# Designing a minibinder against a Capnocytophaga HTH protein

## The starting design

The target is an HTH cro/C1-type domain-containing protein from Capnocytophaga, and the sequence shown may be just one domain of it. The binder is a 94-residue miniprotein.

Target: MISRIYLTFAIRNETKKKQSSEIKIKAKRKMRVVKIKNEVLEKLKEDERAIAHLFLKTNVPITTLKRWITANDEKLTMYGVLLAISEITQTEITEIVEIEES

Starting binder: NKKELKGVKKLKKFFTKVKKDGEKAKAKGPKSFKKFVKKYKKKVDKQLKKYEKLLDKLGKKFGLDLDLGDAFKNPLALARFALVVLDEFEKRLQ

Folding the sequences together gives this model.
Amino acid sequence: MISRIYLTFAIRNETKKKQSSEIKIKAKRKMRVVKIKNEVLEKLKEDERAIAHLFLKTNVPITTLKRWITANDEKLTMYGVLLAISEITQTEITEIVEIEES
Amino acid sequence: NKKELKGVKKLKKFFTKVKKDGEKAKAKGPKSFKKFVKKYKKKVDKQLKKYEKLLDKLGKKFGLDLDLGDAFKNPLALARFALVVLDEFEKRLQ
């Protein structure tokens, strides 16, 4: 009975420590970075046809494109690549990208 | 040229069948999809080897680094990708 209550408190305290550490990491990174929105990335990951169109429009090797999409590489925001994503998704660039404050 | 176009059309026909069978199997469930993957894995590898020189030639002709090797995890994913590329090749050859 006492062990169950003690374990519950220990788990809760560990969770609070992780949340506090994550907040400190975010506050330390105060640089502005342009990234592709996660919802657009997930759409590209799940659609091999979209990846094919991106390959055809950018001439970037397939394995490189897949690596960039998996990592949300900043190279996805290069002008030619970003325009290709915009055309493929028929979405304005302002709706494709977001600014991460880091 | 007509020889290259005929090869592209034959490869498109193959991947059209792969895509159709794969989508049907996926809709039926994981066991059906696993059976589809086993059935088509060697068939796809054999077709890519048969048309390897054609794909290399067209890739160089159009300035594309086309390497379909192990870039895709299953035949359905590969077929979806390949049909888009082959459609474009067909258009450029016409």

The binder meets a largely helical target surface with its third helix and the loop before it. In the loop, Leu64 and Leu66 rest on target Phe55, the Ala71 backbone hydrogen-bonds to target Lys66, and Phe72 lies against target Glu48 and Ile62.

Along helix 3, Ala77 touches target Glu48, and Arg80 forms a salt bridge with it. Phe81 covers target Ile51, Ala52, Phe55 and Ile62, while Val84 meets target Arg49, Ala52 and His53. Val85 contacts target Phe55 and Leu56, and Glu88 also leans on Leu56.

All structures here are computer models, and the binding effects are predicted from them, not measured. Each mutant is built on the current lead, the best design so far, and compared with it.

## A77Q

A77Q is predicted to bring binding down sharply. Ala77 in helix 3 fits against target Glu48, whereas glutamine gives up that contact and only grazes target Arg49. The longer side chain probably lacks room here.

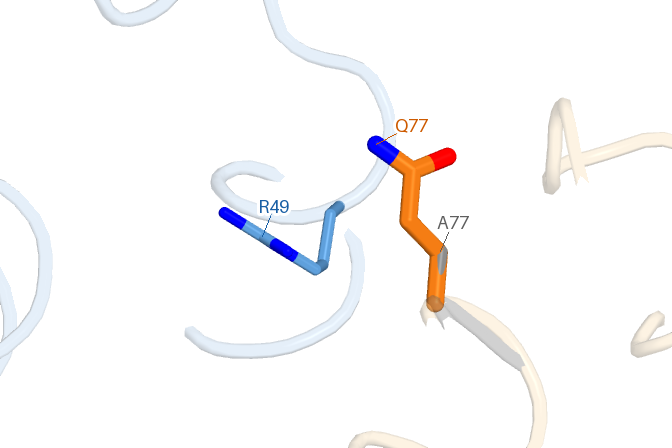
A77Q near target Arg49, with the old binder overlaid on the new pose, the old side chain in gray, the new in orange and target residues in blue. The close-ups each come from a single predicted structure, whose polar contacts are dashed; some don't hold up in repeat predictions, and the text doesn't count them.

## D65W/R80Y

For D65W/R80Y, the computed verdict is a large loss. Loop residue Asp65 only brushes target Phe55 and Pro61, but Arg80 pairs with target Glu48, a salt bridge tyrosine cannot make. The lost charge is a plausible cause, though the mutant has no reliable pose and the swaps cannot be separated.

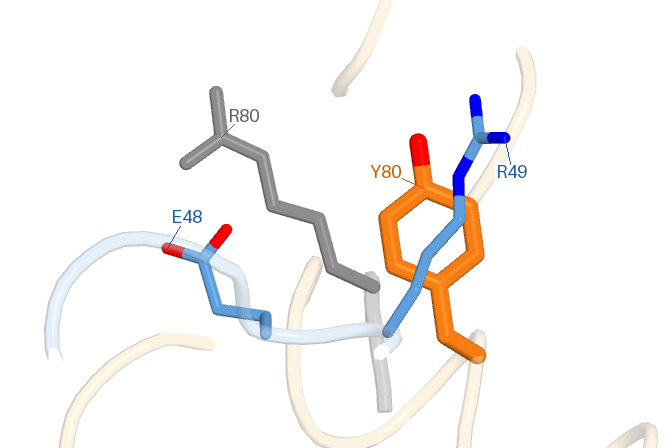
R80Y with target Glu48 and Arg49.

## F72D

The F72D mutant is expected to bind far less avidly than the current lead. The loop's phenyl ring lies against target Glu48 and Ile62, while aspartate finds no lasting contact. A short acid likely suits neither the greasy isoleucine nor the negative glutamate.

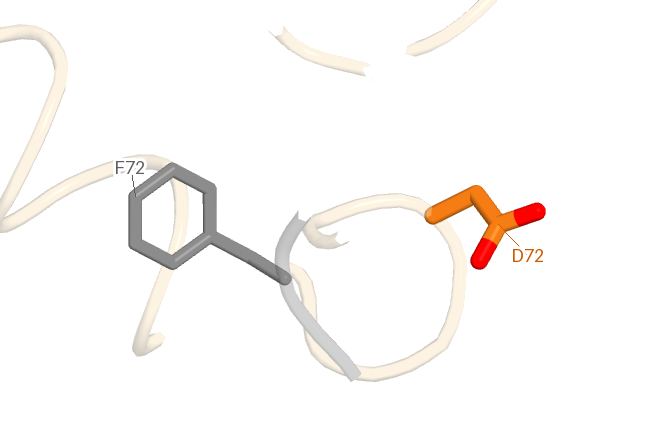
F72D, with the old binder overlaid on the new pose and no target residue near enough to draw.

## E88D

The model suggests that E88D greatly loosens binding. Glu88 in helix 3 leans on target Leu56, and aspartate keeps its charge with one less methylene. The mutant cannot be placed with confidence, so its contacts offer no explanation.

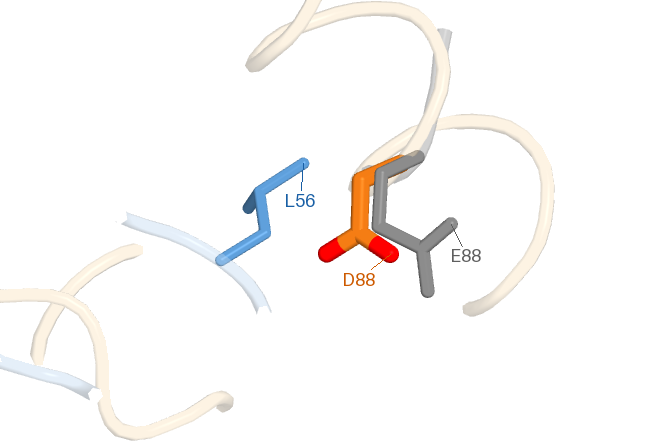
E88D beside target Leu56, with the mutant overlaid on the earlier design's pose.

## A71M

Predicted affinity after A71M is about unchanged. The loop keeps its hydrogen bond to target Lys66, as suits a bond made by the backbone. Methionine adds contact with target Thr63, while binder Val85 loses touch with target Leu56. The starting design remains the lead.

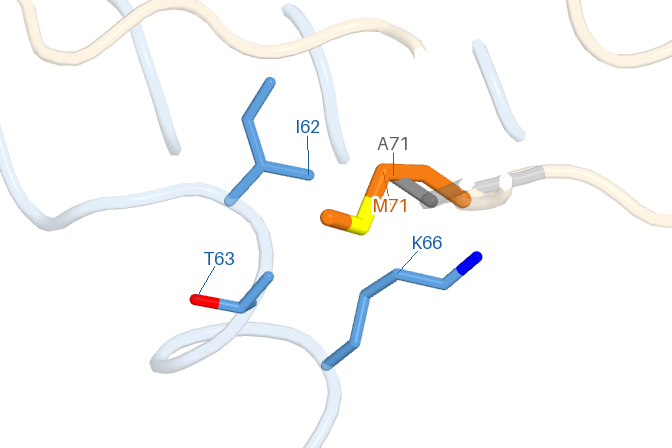
A71M with target Ile62, Thr63 and Lys66.

## F81D

With F81D, predicted binding goes down. Of the ring's nonpolar partners on the target, aspartate keeps only Ile62, though it adds a salt bridge to target Lys66.

The pose shifts, and binder Asp67 gains a hydrogen bond to target Thr63. However, Ala71 loses its bond to target Lys66, Phe72 and Ala77 leave target Glu48, and binder Glu23 comes near that same acid. These costs apparently outweigh the new bonds.

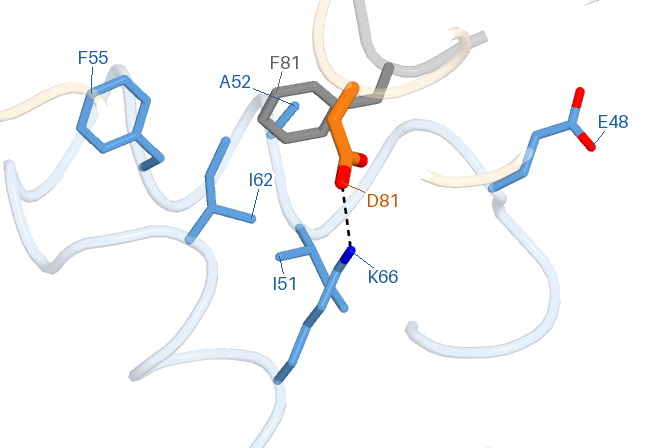
F81D among target Glu48, Ile51, Ala52, Phe55, Ile62 and Lys66.

## V85F

V85F comes out as a heavy predicted loss. Valine in helix 3 touches target Phe55 and Leu56, but the larger ring keeps only Leu56. Binder Phe81 also loses target Phe55, and Leu64 loses target Asn59. Extra bulk seems to disrupt the neighbors' packing.

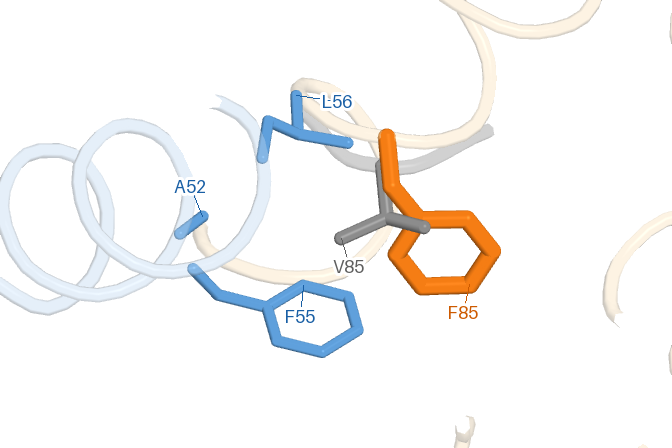
V85F with target Ala52, Phe55 and Leu56.

## K19E

The K19E mutant should, by prediction, bind more avidly than the current lead. Lys19 in helix 1 has no stable target contact, whereas glutamate forms a salt bridge with target Arg49. The pose shifts, and binder Arg80 now also lies against Arg49. Complementary charge is the likely benefit, and K19E becomes the current lead.

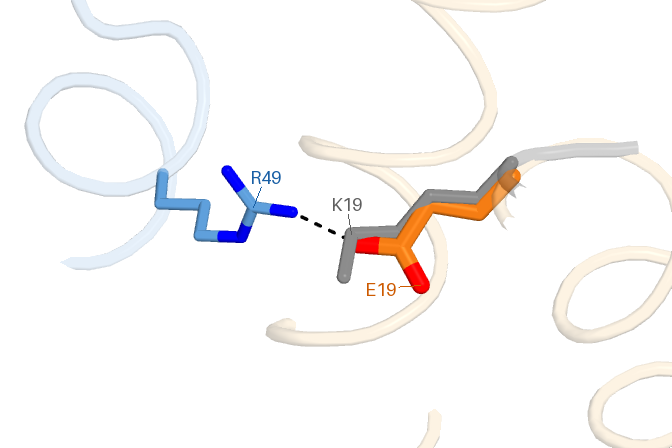
K19E with target Arg49.

## V84I/V85M

The modeled complex suggests that V84I/V85M loosens binding greatly. Ile84 keeps valine's contacts with target Arg49, Ala52 and His53. Met85 presses on target Phe55 and Leu56, which Val85 only skims in this lead.

The pose moves, bringing binder Leu64 onto target Leu56 but taking Phe81 off target Ile51 and Phe55. Crowding is a reasonable inference, although neither swap is isolated.

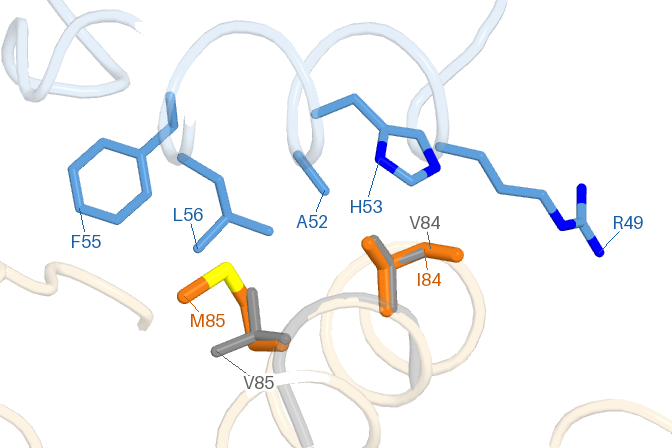
V84I/V85M with target Arg49, Ala52, His53, Phe55 and Leu56, the old binder overlaid on the new pose.

## A71E/F81Y

Computed affinity following A71E/F81Y is lower. Glu71 retains the backbone bond to target Lys66 and reaches target Thr63. In a shifted pose, Tyr81 holds target Ala52 and Ile62 but loses Ile51 and Phe55. Its hydroxyl may suit this nonpolar patch poorly, though Glu71 could share the blame.

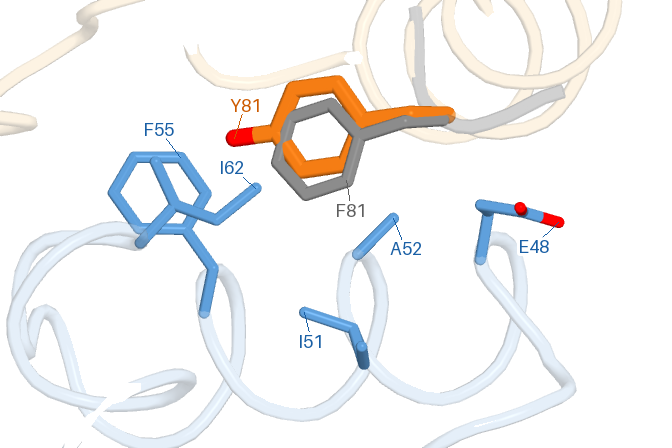
F81Y among target Glu48, Ile51, Ala52, Phe55 and Ile62.

## D56K/D65S

With D56K/D65S, predicted binding stays about where it is. Binder position 56, in helix 2, has no lasting target contact with either charge. Ser65 trades aspartate's packing on target Pro61 for glancing contacts with target Phe55, Asn59 and Pro61. The acid at 65 appears dispensable, and K19E stays the lead.

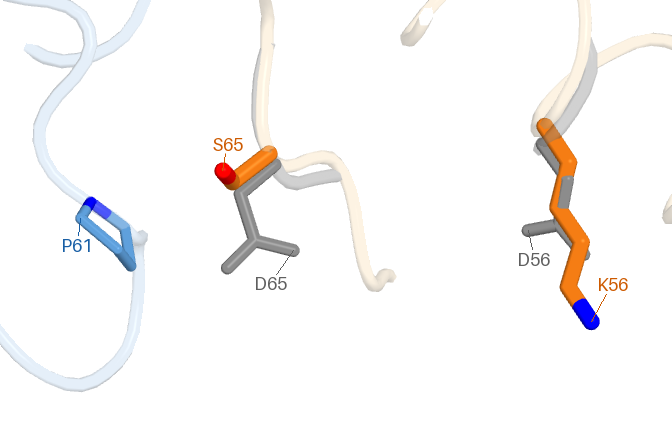
D56K/D65S with target Pro61.

## E88D on the K19E background

This time the computed verdict on E88D is roughly neutral. The pose shifts, and aspartate rests on target Leu56 as glutamate does. The same swap is predicted to be very costly in the starting design, so its effect may depend on background, or the earlier, uncertain pose may be misleading.

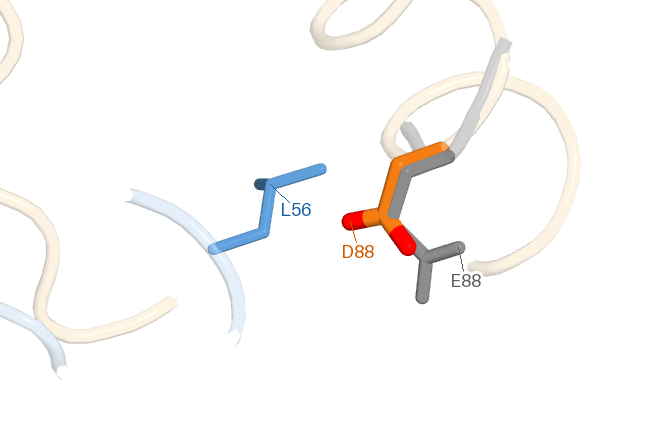
E88D beside target Leu56.

## V85Y

The V85Y mutant is expected to bind much less avidly than the current lead. Valine lightly touches target Ala52, Phe55 and Leu56, while tyrosine settles on Phe55 alone. As the pose shifts, binder Leu64 gains target Leu56, but Phe81 loses target Phe55. Every enlargement at 85 has broken that last contact, which suggests tight space.

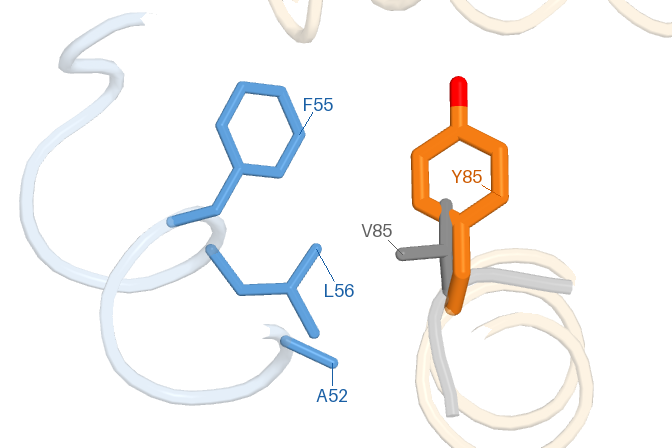
V85Y with target Ala52, Phe55 and Leu56.

## E88Y

Modeling suggests that E88Y leaves binding essentially unchanged. Tyrosine takes over glutamate's contact with target Leu56, and a shift in pose brings binder Leu64 onto that leucine too. Position 88 apparently needs no charge in this lead, but gains little from a ring.

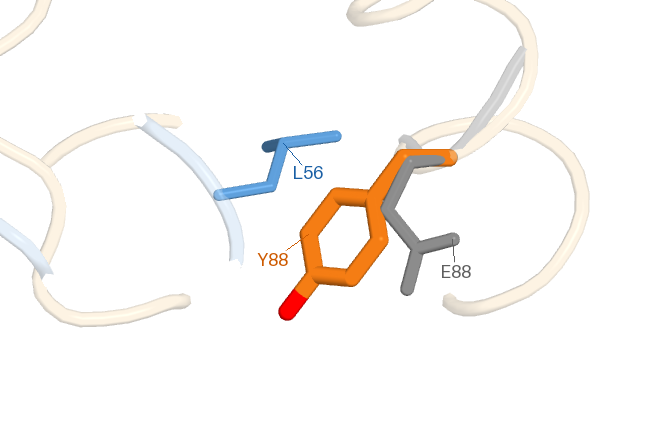
E88Y beside target Leu56.

## D65M

Predicted affinity after D65M is about the same. Methionine keeps aspartate's contact with target Pro61 and, in a shifted pose, adds packing and a backbone hydrogen bond with target Asn59. Added contacts need not improve a design, and the lead is still K19E.

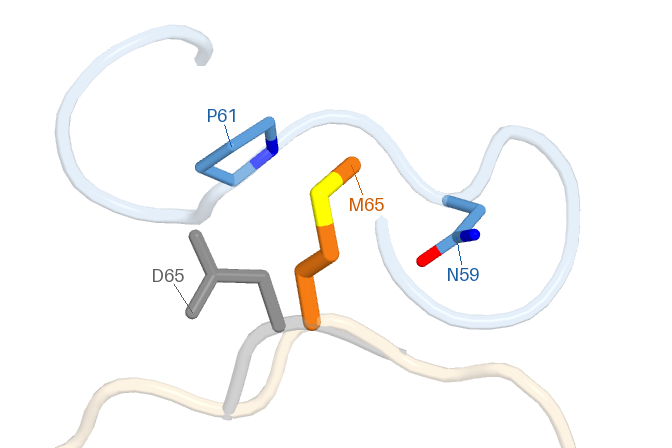
D65M with target Asn59 and Pro61.

## A77V

Under A77V, modeled binding falls. Valine still touches target Glu48, but the pose moves and binder Phe72 loses its own contact with that residue. Together with A77Q, this suggests that the site has little room beyond a methyl group.

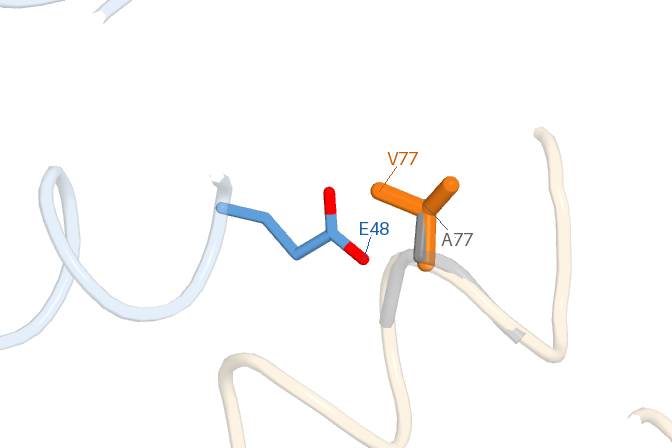
A77V beside target Glu48.

## S32A/F81A

S32A/F81A earns a predicted gain. Position 32, in helix 2, makes no stable target contact before or after. Ala81 gives up the ring's contacts with target Ile51, Ala52, Phe55 and Ile62, and touches target Glu48 instead.

The binder resettles, and its Asp67 hydrogen-bonds to the backbone of target Ile62 and Thr63 and to the Thr63 side chain. Removing the ring may let the loop seat better without the charge that F81D introduces, but S32A could also contribute. This mutant becomes the current lead, with K19E retained.

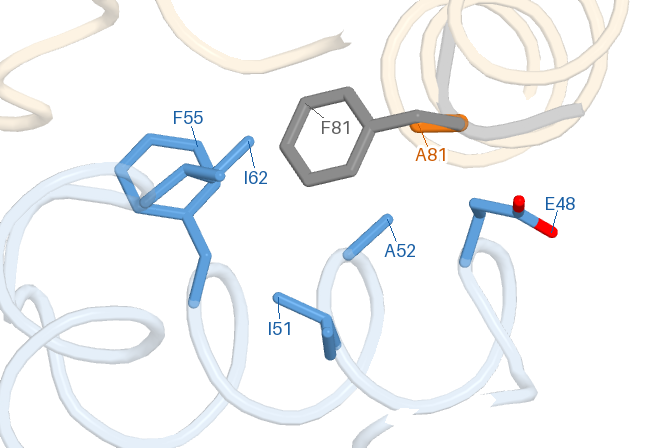
F81A among target Glu48, Ile51, Ala52, Phe55 and Ile62.

## E19K/E88S

The E19K/E88S mutant is predicted to bind less avidly than the current lead. Restoring Lys19 replaces the salt bridge to target Arg49 with a close approach of like charges. Ser88 still touches target Leu56. Given the K19E result, charge reversal is the likelier cause, though serine is not tested alone.

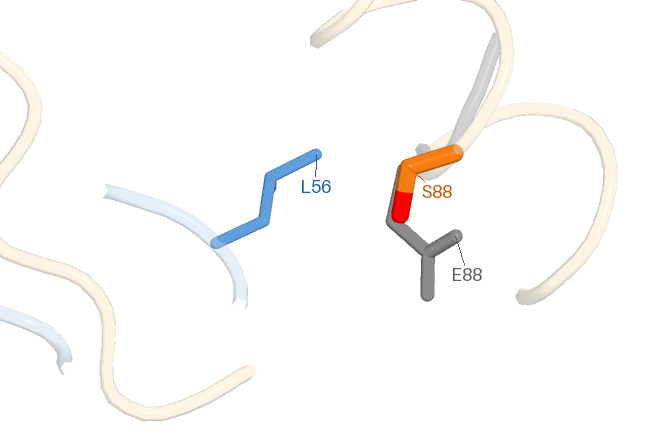
E88S beside target Leu56.

## L5I/K9R

In the model, L5I/K9R makes no real difference to binding. Both swaps are conservative and lie in helix 1, where neither the old nor the new side chains hold a target contact. The lead is unchanged.

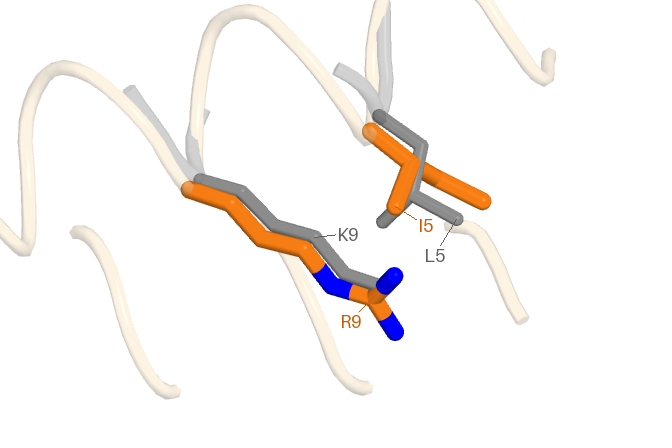
L5I/K9R, with no target residue near enough to draw.

## The best design and what the target wants

The best design overall carries K19E/S32A/F81A. It is predicted to bind better than the start, with a confidently modeled interface.

Final binder: NKKELKGVKKLKKFFTKVEKDGEKAKAKGPKAFKKFVKKYKKKVDKQLKKYEKLLDKLGKKFGLDLDLGDAFKNPLALARAALVVLDEFEKRLQ

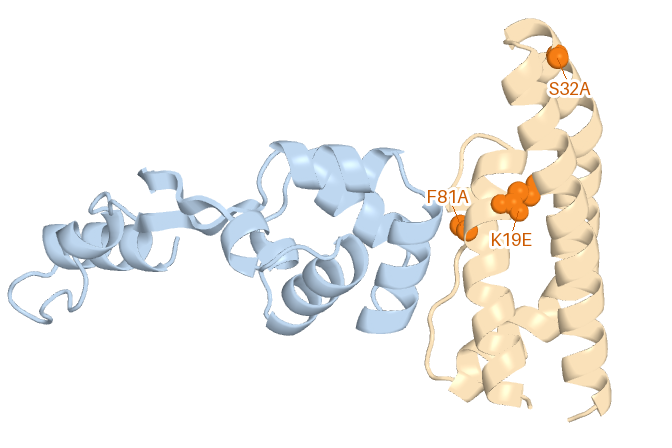
The final complex, with the target in pale blue, the binder in pale orange and side chains that differ from the start as orange spheres.

The predictions favor complementary charges at target Glu48 and Arg49: an acid at binder position 19 for the arginine and, on less direct evidence, Arg80 for the glutamate. In the loop, they favor keeping the Phe72 ring against target Glu48 and Ile62. The final model also uses Leu64 and Leu66 on target Phe55, Asp67 bonding to target Ile62 and Thr63, and the backbone of 71 bonding to target Lys66.

Along helix 3, the predictions favor compact nonpolar side chains: alanine at 77, valine at 85 and, alongside S32A, alanine at 81. Val84 remains against target Arg49, Ala52 and His53. Binder positions 65, 71 and 88 accept some variety, although tolerance at 88 appears only once K19E is present.

The swaps to avoid, by these predictions, are lysine at 19, aspartate at 72 or 81, and extra bulk at 77 or 85, with the caveat that 85 is only tested while Phe81 is in place.